User: The target is a DUF6933 domain-containing protein from Flavobacteriaceae.

Target sequence: MTEIFTTKKLEKIIKKKIDSQTIELENIFGKWNASVLFIAKKKYLIFVNAKTFYSVIIPQFSTKDLDKISELFLENFHAQLNFEKISLDFDLLKQNIGELRFRQTDNDKKVTGIINYYISKIDYLKYDYEIFNSMVIREMTKKLNITPFKQLNWKLPNEVMSEIIKTTSV

Starting nanobody, numbered sequentially along the chain: QVQLVESGGGLVRPGGSLRLSCAASGSISSFKAVGWYRQAPGKQRELVARIFADGPIGYADSVKGRFTISRDNAKNAVYLQMNSLKPEDTAVYYCNAVGETGYYSSYWGQGTQVTVSS

The two are predicted to dock like this:
């Protein structure tokens, strides 16, 4: 299982999915924080990994997708890794991620600050595009994942994600 | 594929200066970032300095104020000016370049030895 801590903005949208029970689970990726963003009046989910600042976007999300959200996250995370040429076997990724458990915010101001910065960056980038198909979303997400951070010792999120994957799996 | 070749290492006394050079076989302006790592014996490789294509520069805290990274796009070269050298700076220094596509376009030189000793 993978714990996803939600911003208050996302919590309001997926309130029925919020699980208040805490369980301690460990996997190589650790926890994520998630929020909602809007592109061309359509709803998207953004997930940011707390260790790496790696981001994953689920395009055009609706509440009827809640029952399959773990599959959507897994598919979009794997697709984003492949787009950025980070190799990981899908079954290994599925084993590590498992089911998503959405929580109220963990008050991690570092990661929510990164989410807000990424949302602002998307607000600028979207004006470079006329349509927002899945490939455009992969490209915009990649631009987030190559953003340098002092908190990552001037490494890129995709570099740190790649290092975690290489260190702990094949 | 791009090759990176370091030069300018050597033996220097504490408080001295060295200038490292990294020559690239291709255009360094095409990379997201170019920079320097170092590895001391028995230690993990650490980032020392990095310059990004859009201008920002990052330094490790241990070298900030003493080391200066620069690049010359016309010569396809990256430089590390190392001043006020300390014995703790003794390491093999590696040039590194990363592209937009992540690990697949991460390139490393073979390294140049820097020794700071009385």
């Amino acid at each position: 299982m993978t714990e996803i801590f939600t911003t208050k903005k996302l919590e309001k949208i997926i309130k029925k999915k919020i699980d208040s029970q805490t369980i301690e689970l460990e996997n190589i990726f650790g926890k994520w924080n998630a929020s909602v963003l809007f592109i061309a009046k359509k709803k998207y989910l953004i997930f940011v990994n707390a260790k790496t600042f790696y981001s994953v976007i689920i395009p055009q999300f609706s509440t009827k997708d809640l029952d399959k959200i773990s599959e959507l996250f897994l598919e979009n995370f794997h697709a984003q890794l492949n787009f950025e040429k980070i190799s990981l076997d899908f079954d290994l990724l599925k084993q590590n991620i498992g089911e998503l458990r959405f929580r109220q915010t963990d008050n991690d101001k570092k990661v929510t600050g990164i989410i807000n910065y990424y949302i602002s960056k998307i607000d600028y980038l979207k004006y470079d595009y006329e349509i927002f198909n899945s490939m455009v979303i992969r490209e915009m997400t990649k631009k987030l994942n190559i953003t340098p951070f002092k908190q990552l010792n001037w490494k890129l999120p995709n570099e740190v994600m790649s290092e975690i994957i290489k260190t702990t799996s094949v | 594929q791009v090759q990176l070749v370091e030069s300018g290492g050597g033996l220097v006394r504490p408080g001295g200066s060295l200038r490292l050079s990294c020559a690239a076989s291709g255009s360094i302006s095409s990379f997201k970032a170019v920079g320097w790592y170092r590895q001391a014996p028995g230690k993990q490789r650490e980032l020392v300095a990095r310059i990004f294509a859009d201008g920002p520069i990052g330094y490790a805290d241990s070298v900030k104020g003493r080391f200066t990274i620069s690049r010359d796009n016309a010569k396809n070269a990256v430089y590390l000016q190392m001043n006020s050298l300390k014995p703790e700076d003794t390491a093999v220094y590696y040039c590194n370049a990363v592209g937009e596509t992540g690990y697949y376009s991460s390139y490393w030189g073979q390294g140049t030895q820097v020794t700071v000793s009385s």

Expert: All structures and binding effects here are computed predictions, and none has been checked by experiment.

User: What happens with K to D at position 32, G to D at 102 and Y to G at 104 in the binder?

Expert: The modelled interface deteriorates. In the parent, K32 in CDR1 lies against target I146 and L156, while in CDR3 G102 grazes target N158 and Y104 rests on target K85. The variant cannot be placed reliably. Losing two long side chains may cost surface contact, but the substitutions cannot be judged separately.

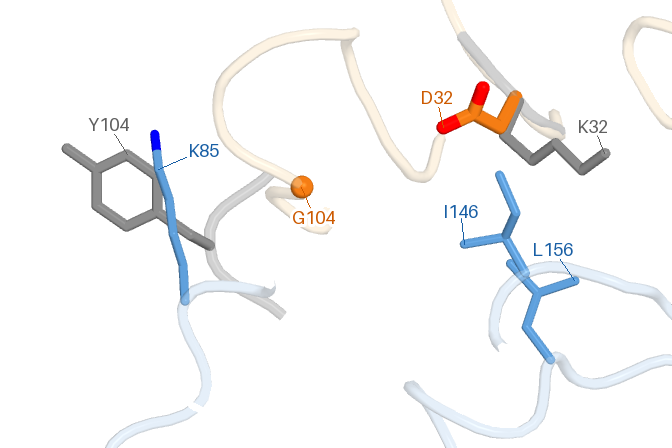
Substitutions at 32 and 104 on the parent's pose near K85, I146 and L156, with old side chains gray, new ones orange and target residues blue. Only one of the repeated predictions is pictured each time, with dashes for its possible hydrogen bonds; the text counts only contacts that most of the models share.

User: What about R to K at position 50?

Expert: This variant underperforms badly in silico. R50, in CDR2, hydrogen-bonds to the backbone of target W154 and forms a salt bridge with target E159. With lysine, no dependable binding mode emerges. Positive charge alone seems insufficient: arginine's longer reach and branched tip probably let it serve both partners.

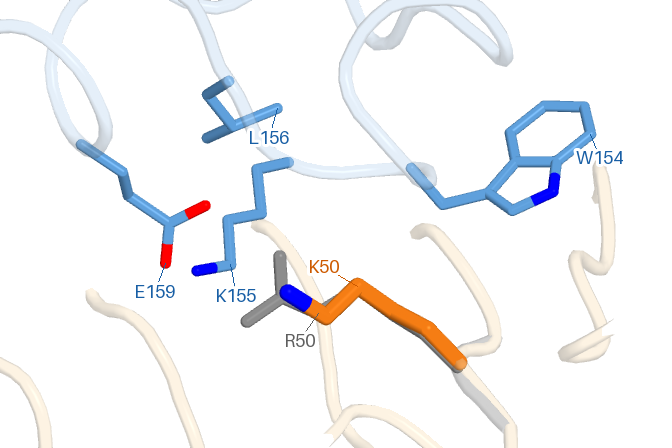
R to K at 50 on the parent's pose, near target W154, L156 and E159.

User: And F to G at position 52, G to F at 58 and Y to S at 103?

Expert: The modelled interaction gets much weaker, and the binder's placement becomes uncertain. In the parent, F52 covers target P148 and W154, G58 brushes W154, and Y103 meets target S162 and K166. Removing two rings and adding one beside W154 could each do harm.

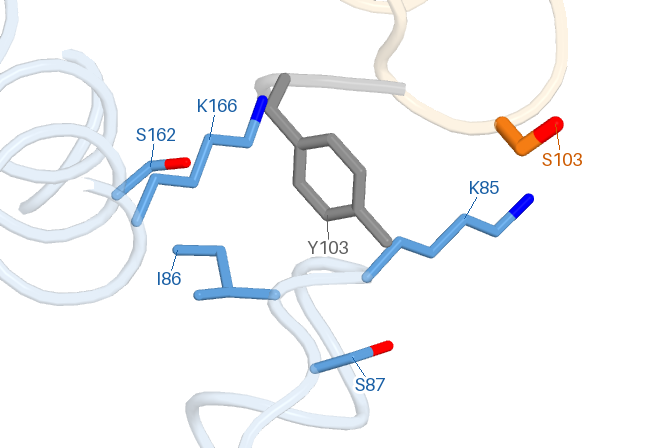
Y to S at 103 on the parent's pose, near target K85, S162 and K166.

User: How does G to A at position 58 fare alone?

Expert: The modelled interface deteriorates sharply. This CDR2 glycine makes only glancing contact with target W154, yet adding a methyl group leaves no trustworthy pose. There may be no room for a side chain, or the backbone may need a shape that glycine adopts most easily.

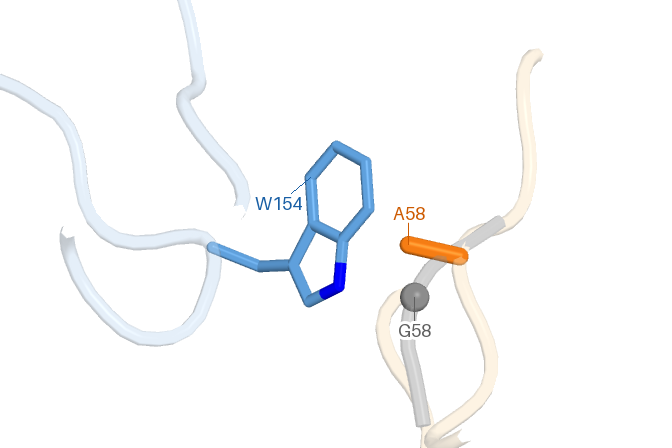
G to A at 58, beside target W154.

User: What does K to Y at position 32 do?

Expert: It outperforms the parent in silico and is carried forward. Like lysine, tyrosine lies against target I146 and L156, but it adds a hydrogen bond to the I146 backbone. A ring with a polar tip plausibly suits this hydrophobic patch and its accessible backbone. In CDR3, the G102 backbone gains a hydrogen bond to target K142, while Y103 leaves target K166 and Y104 leaves target K85.

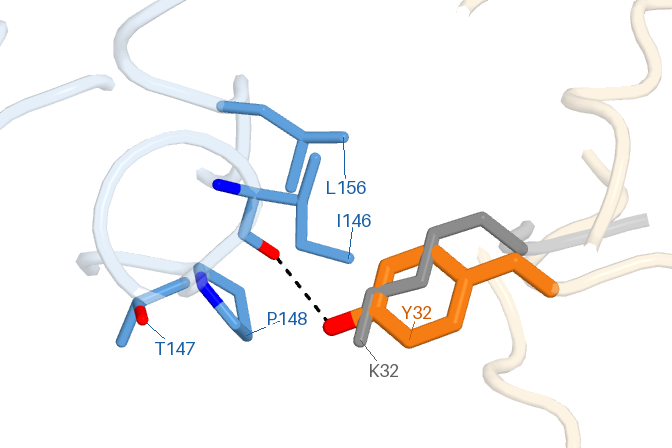
K to Y at 32, near target I146, P148 and L156.

User: What about G to D at position 99?

Expert: The modelled interface improves, so D99 joins Y32 in the parent. Neither residue at this CDR3 position touches the target consistently, so its own contacts offer no explanation. Elsewhere, framework L47 now meets target W154 and Y104 meets target I146, suggesting an indirect effect on loop shape or seating.

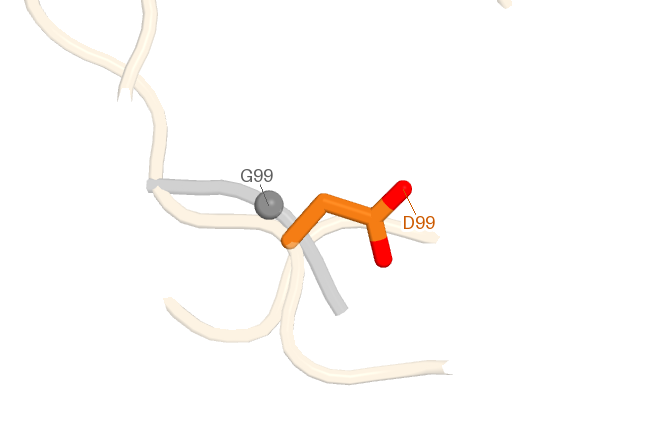
G to D at 99, with no target residue close enough to draw.

User: Suppose we make R to W at position 50, F to A at 52 and E to W at 100.

Expert: The modelled interaction becomes far weaker, with no reliable pose. The parent's R50 holds target W154 and E159, and F52 rests on target P148. Its E100 lies against target I146, forms salt bridges with K142 and K143, and hydrogen-bonds to K142 through its backbone, despite sitting near acidic E139. Tryptophans cannot replace those charge pairs, and alanine offers little to P148, though the blame cannot be divided.

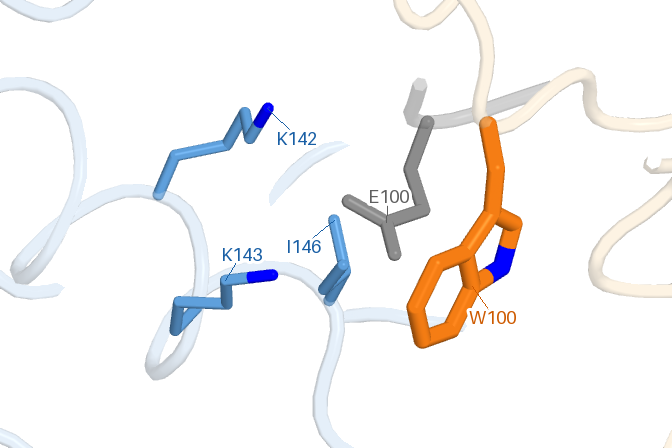
E to W at 100 on the parent's pose, near target K142, K143 and I146.

User: And G to W at position 58?

Expert: In silico, it underperforms by a wide margin. Glycine's light touch on target W154 gives way to an unresolved binding mode. Since alanine also fares poorly, this position seems to need glycine's small size or backbone freedom.

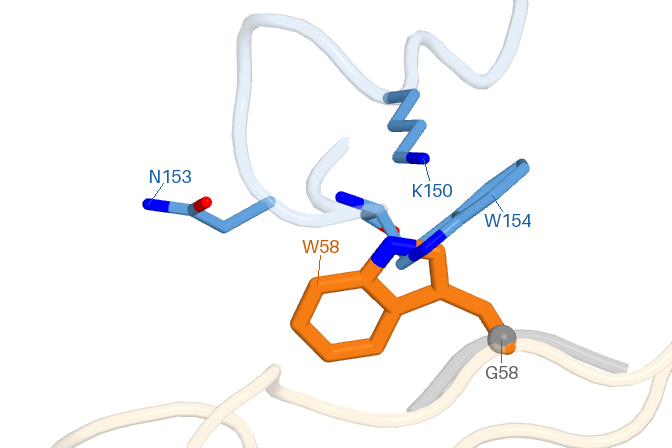
G to W at 58 on the parent's pose, near target K150, N153 and W154.

User: What comes of R to H at position 50, F to M at 52 and E to N at 100?

Expert: The modelled interface deteriorates severely, and the new contacts cannot be assigned. Histidine is shorter than arginine and mostly neutral, so it is unlikely to span target W154 and E159. Methionine lacks the ring that meets target P148, and asparagine lacks the charge that pairs with target K142 and K143. Any of these could contribute.

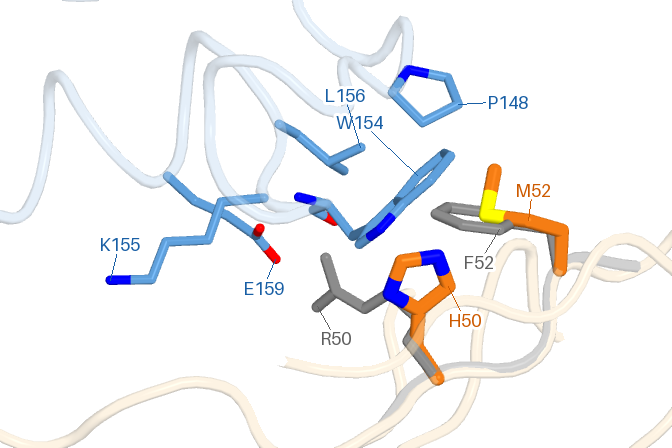
Substitutions at 50 and 52 on the parent's pose, near target P148, W154 and E159.

User: How about Y to L at position 32, V to M at 34 and Y to G at 104?

Expert: The modelled interaction gets weaker. L32 keeps target I146 but loses the hydrogen bond and L156. Position 34 has no lasting target contact either way. Y104 lies against target E84, I146 and N158, whereas glycine only skims E84 and K85. The binder shifts: Y103 trades target K85 for S162 and a hydrogen bond to K166, and L47 leaves target K155. Those gains apparently do not offset the losses.

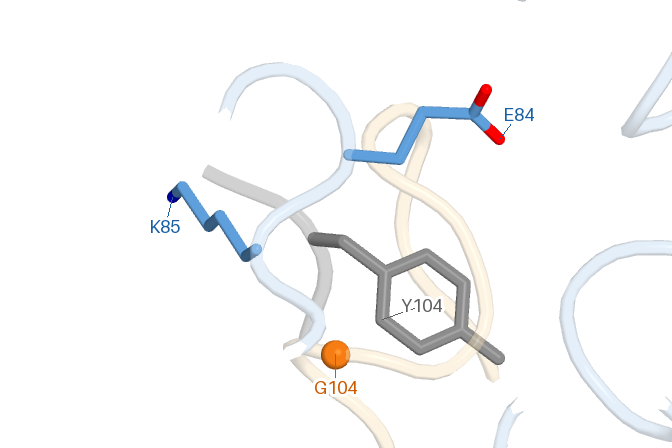
Y to G at 104 near target E84 and K85, with the parent laid onto the variant's pose.

User: What about G to D at position 102, Y to P at 104 and S to G at 105?

Expert: The modelled interface improves, and all three substitutions enter the parent. P104 nestles against target I86, N158, E159 and S162, replacing tyrosine's contacts with E84, I146 and N158. Position 102 moves its faint contact from target K142 to E84 and K85, and G105 grazes target E159, where serine has no stable contact. The T101 backbone also gains a hydrogen bond to K85. Proline may both fit this surface and stiffen CDR3, but its contribution is not isolated.

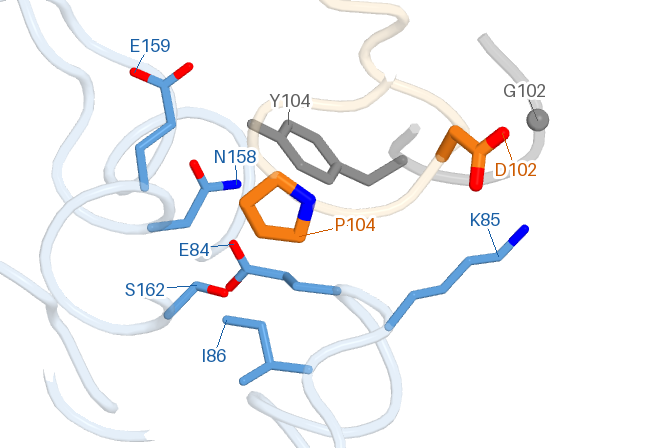
Substitutions at 102 and 104 near target K85, I86, N158, E159 and S162, with the parent laid onto the variant's pose.

User: And Y to F at position 32, Y to E at 103 and P to L at 104?

Expert: This variant heavily underperforms in silico. F32, lacking the hydroxyl, loses both the hydrogen bond and the contact with target I146, keeping only L156. Of proline's partners, L104 retains just target N158, and T101 loses its bond to target K85. E103 sits more firmly against K85 than tyrosine does, and E100 gains I146, but the losses presumably dominate.

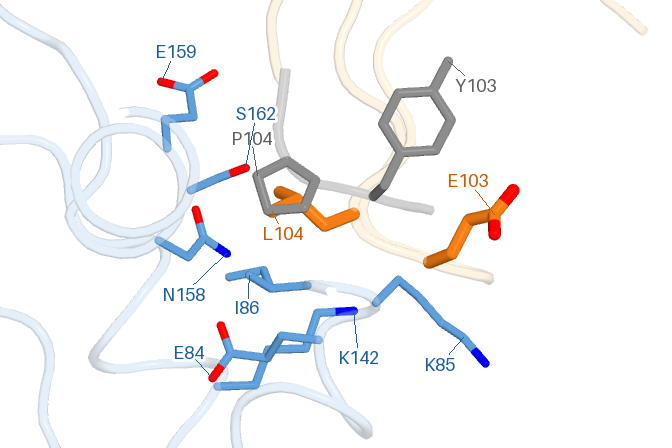
Substitutions at 103 and 104, near target K85, I86, N158, E159 and S162.

User: What happens with R to G at position 50, E to D at 100 and D to S at 102?

Expert: The modelled interaction weakens greatly, with no convincing placement. Glycine cannot reproduce R50's bonds to target W154 and E159. The parent's E100 now binds target K142 through its backbone, and D102 only brushes target E84 and K85. Losing arginine is the likeliest cause, given the lysine result, though the others may contribute.

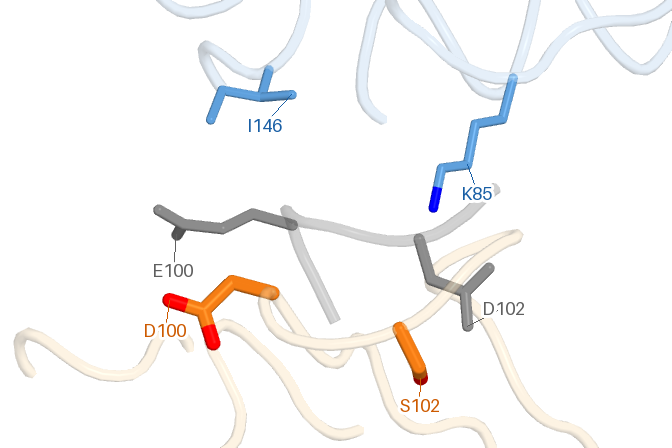
Substitutions at 100 and 102 on the parent's pose, near target K85 and I146.

User: What does Y to I at position 32 do alone?

Expert: The modelled interface deteriorates. Isoleucine still meets target I146, but it cannot hydrogen-bond to that backbone and no longer reaches L156. P104 also loses target N158 and E159, so the effect appears to spread to CDR3.

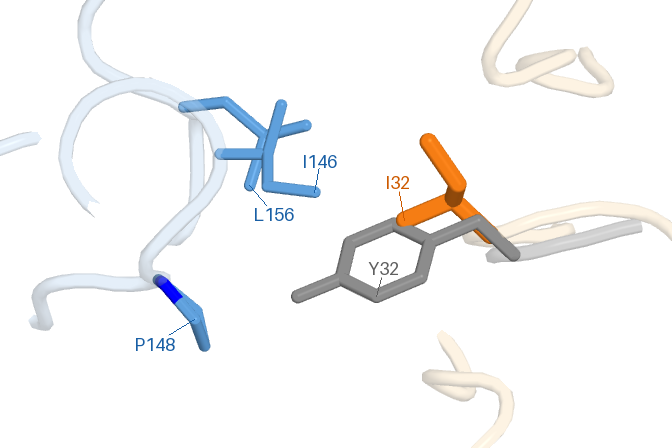
Y to I at 32, near target I146, P148 and L156.

User: And Y to M at position 32?

Expert: The modelled interaction gets much weaker. Methionine keeps target L156 but gives up I146 and the hydrogen bond, although E100 picks up contact with I146. Together with isoleucine, this suggests that hydrophobic character is not enough: tyrosine covers both residues and adds a polar anchor.

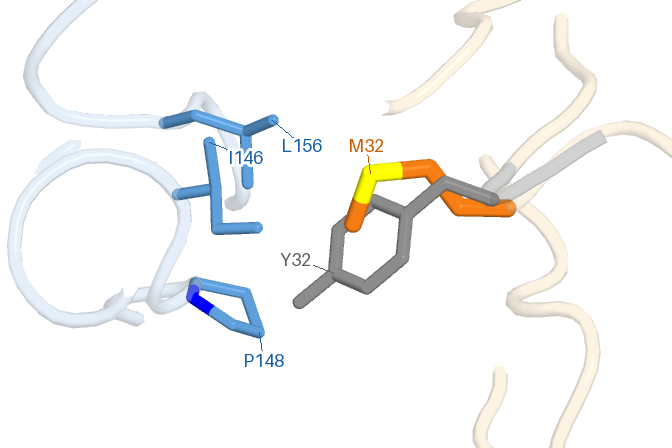
Y to M at 32, near target I146, P148 and L156.

User: What about D to W at position 102?

Expert: It underperforms the parent in silico. Aspartate skims target E84 and K85, while tryptophan finds no steady partner. E100 gains target I146, but T101 loses its bond to K85 and P104 loses target N158 and E159. The bulky ring may disturb the loop shape that positions those neighbors.

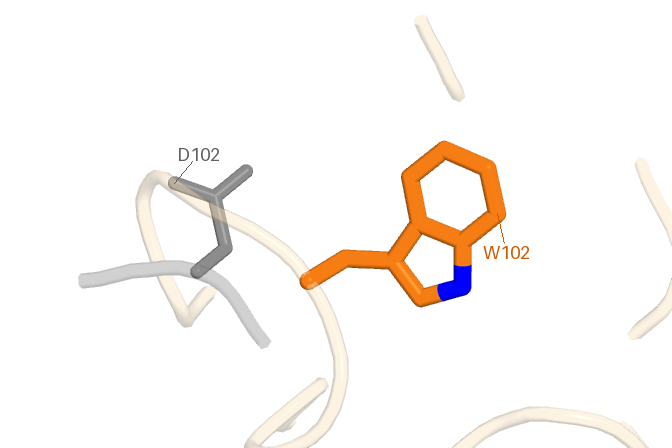
D to W at 102, with the parent laid onto the variant's pose and no target residue close enough to draw.

User: How do R to N at position 50, Y to W at 59 and V to K at 98 fare?

Expert: The modelled interface deteriorates drastically, leaving the pose uncertain. In the parent, Y59 lightly touches target W154, and V98 lightly touches target L156 and E159. Both gain bulk, and 98 gains a charge. Asparagine, short and neutral, cannot form R50's salt bridge with E159, which is a likely but unisolated cause.

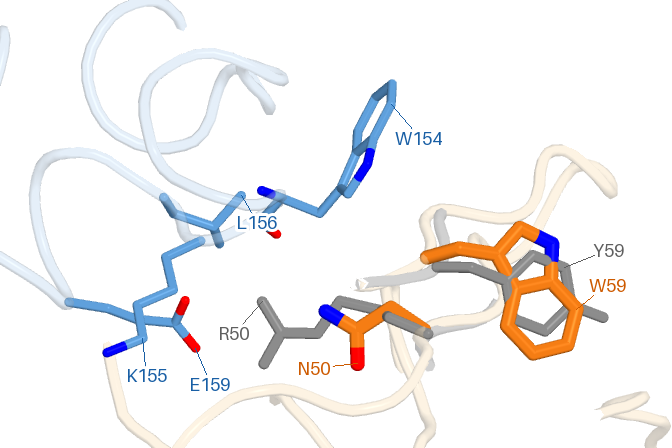
Substitutions at 50 and 59 on the parent's pose, near target W154, K155 and E159.

User: And Y to L at position 59?

Expert: The modelled interaction is essentially unchanged, and the parent stays. Tyrosine's slight contact with target W154 becomes a hydrogen bond from the L59 backbone, and E100 gains target I146. These additions bring no clear benefit, and the tyrosine ring appears dispensable.

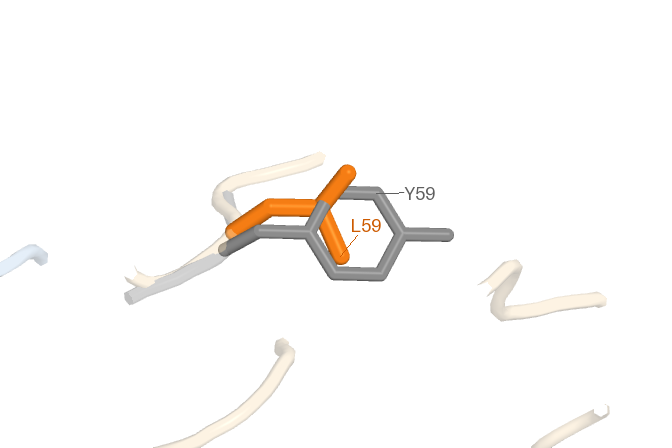
Y to L at 59, with no target residue close enough to draw.

User: Which design comes out best overall?

Expert: The design carrying Y32, D99, D102, P104 and G105 far outperforms the starting nanobody in silico, and its interface is predicted with confidence.

Final sequence: QVQLVESGGGLVRPGGSLRLSCAASGSISSFYAVGWYRQAPGKQRELVARIFADGPIGYADSVKGRFTISRDNAKNAVYLQMNSLKPEDTAVYYCNAVDETDYPGSYWGQGTQVTVSS

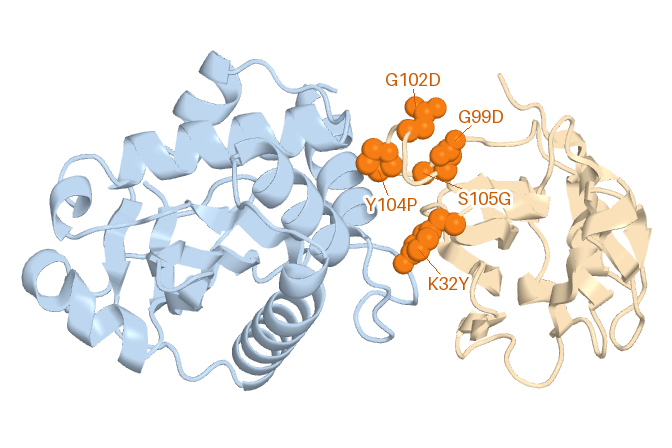
The final complex, with the target pale blue, the binder pale orange and side chains that differ from the start as orange spheres.

User: What does this target want from a binder?

Expert: The predictions favor arginine at binder position 50, linking the target's W154 backbone and E159, and tyrosine at 32, covering target I146 and L156 while hydrogen-bonding to the I146 backbone. Hydrophobic L47 rests on target W154 and K155, and F52 on P148, although neither is tested alone.

In CDR3, they favor a loop that lets the backbones of E100 and T101 bond to target K142 and K85, with compact P104 against I86, N158, E159 and S162. D99 seems to help indirectly, while D102, P104 and G105 are supported as a set. Binder K64 remains near the like charge of target K150, with unknown effect.

The predictions argue against replacing R50, even with lysine, against adding a side chain at G58, against purely hydrophobic residues at 32, and against tryptophan at 102.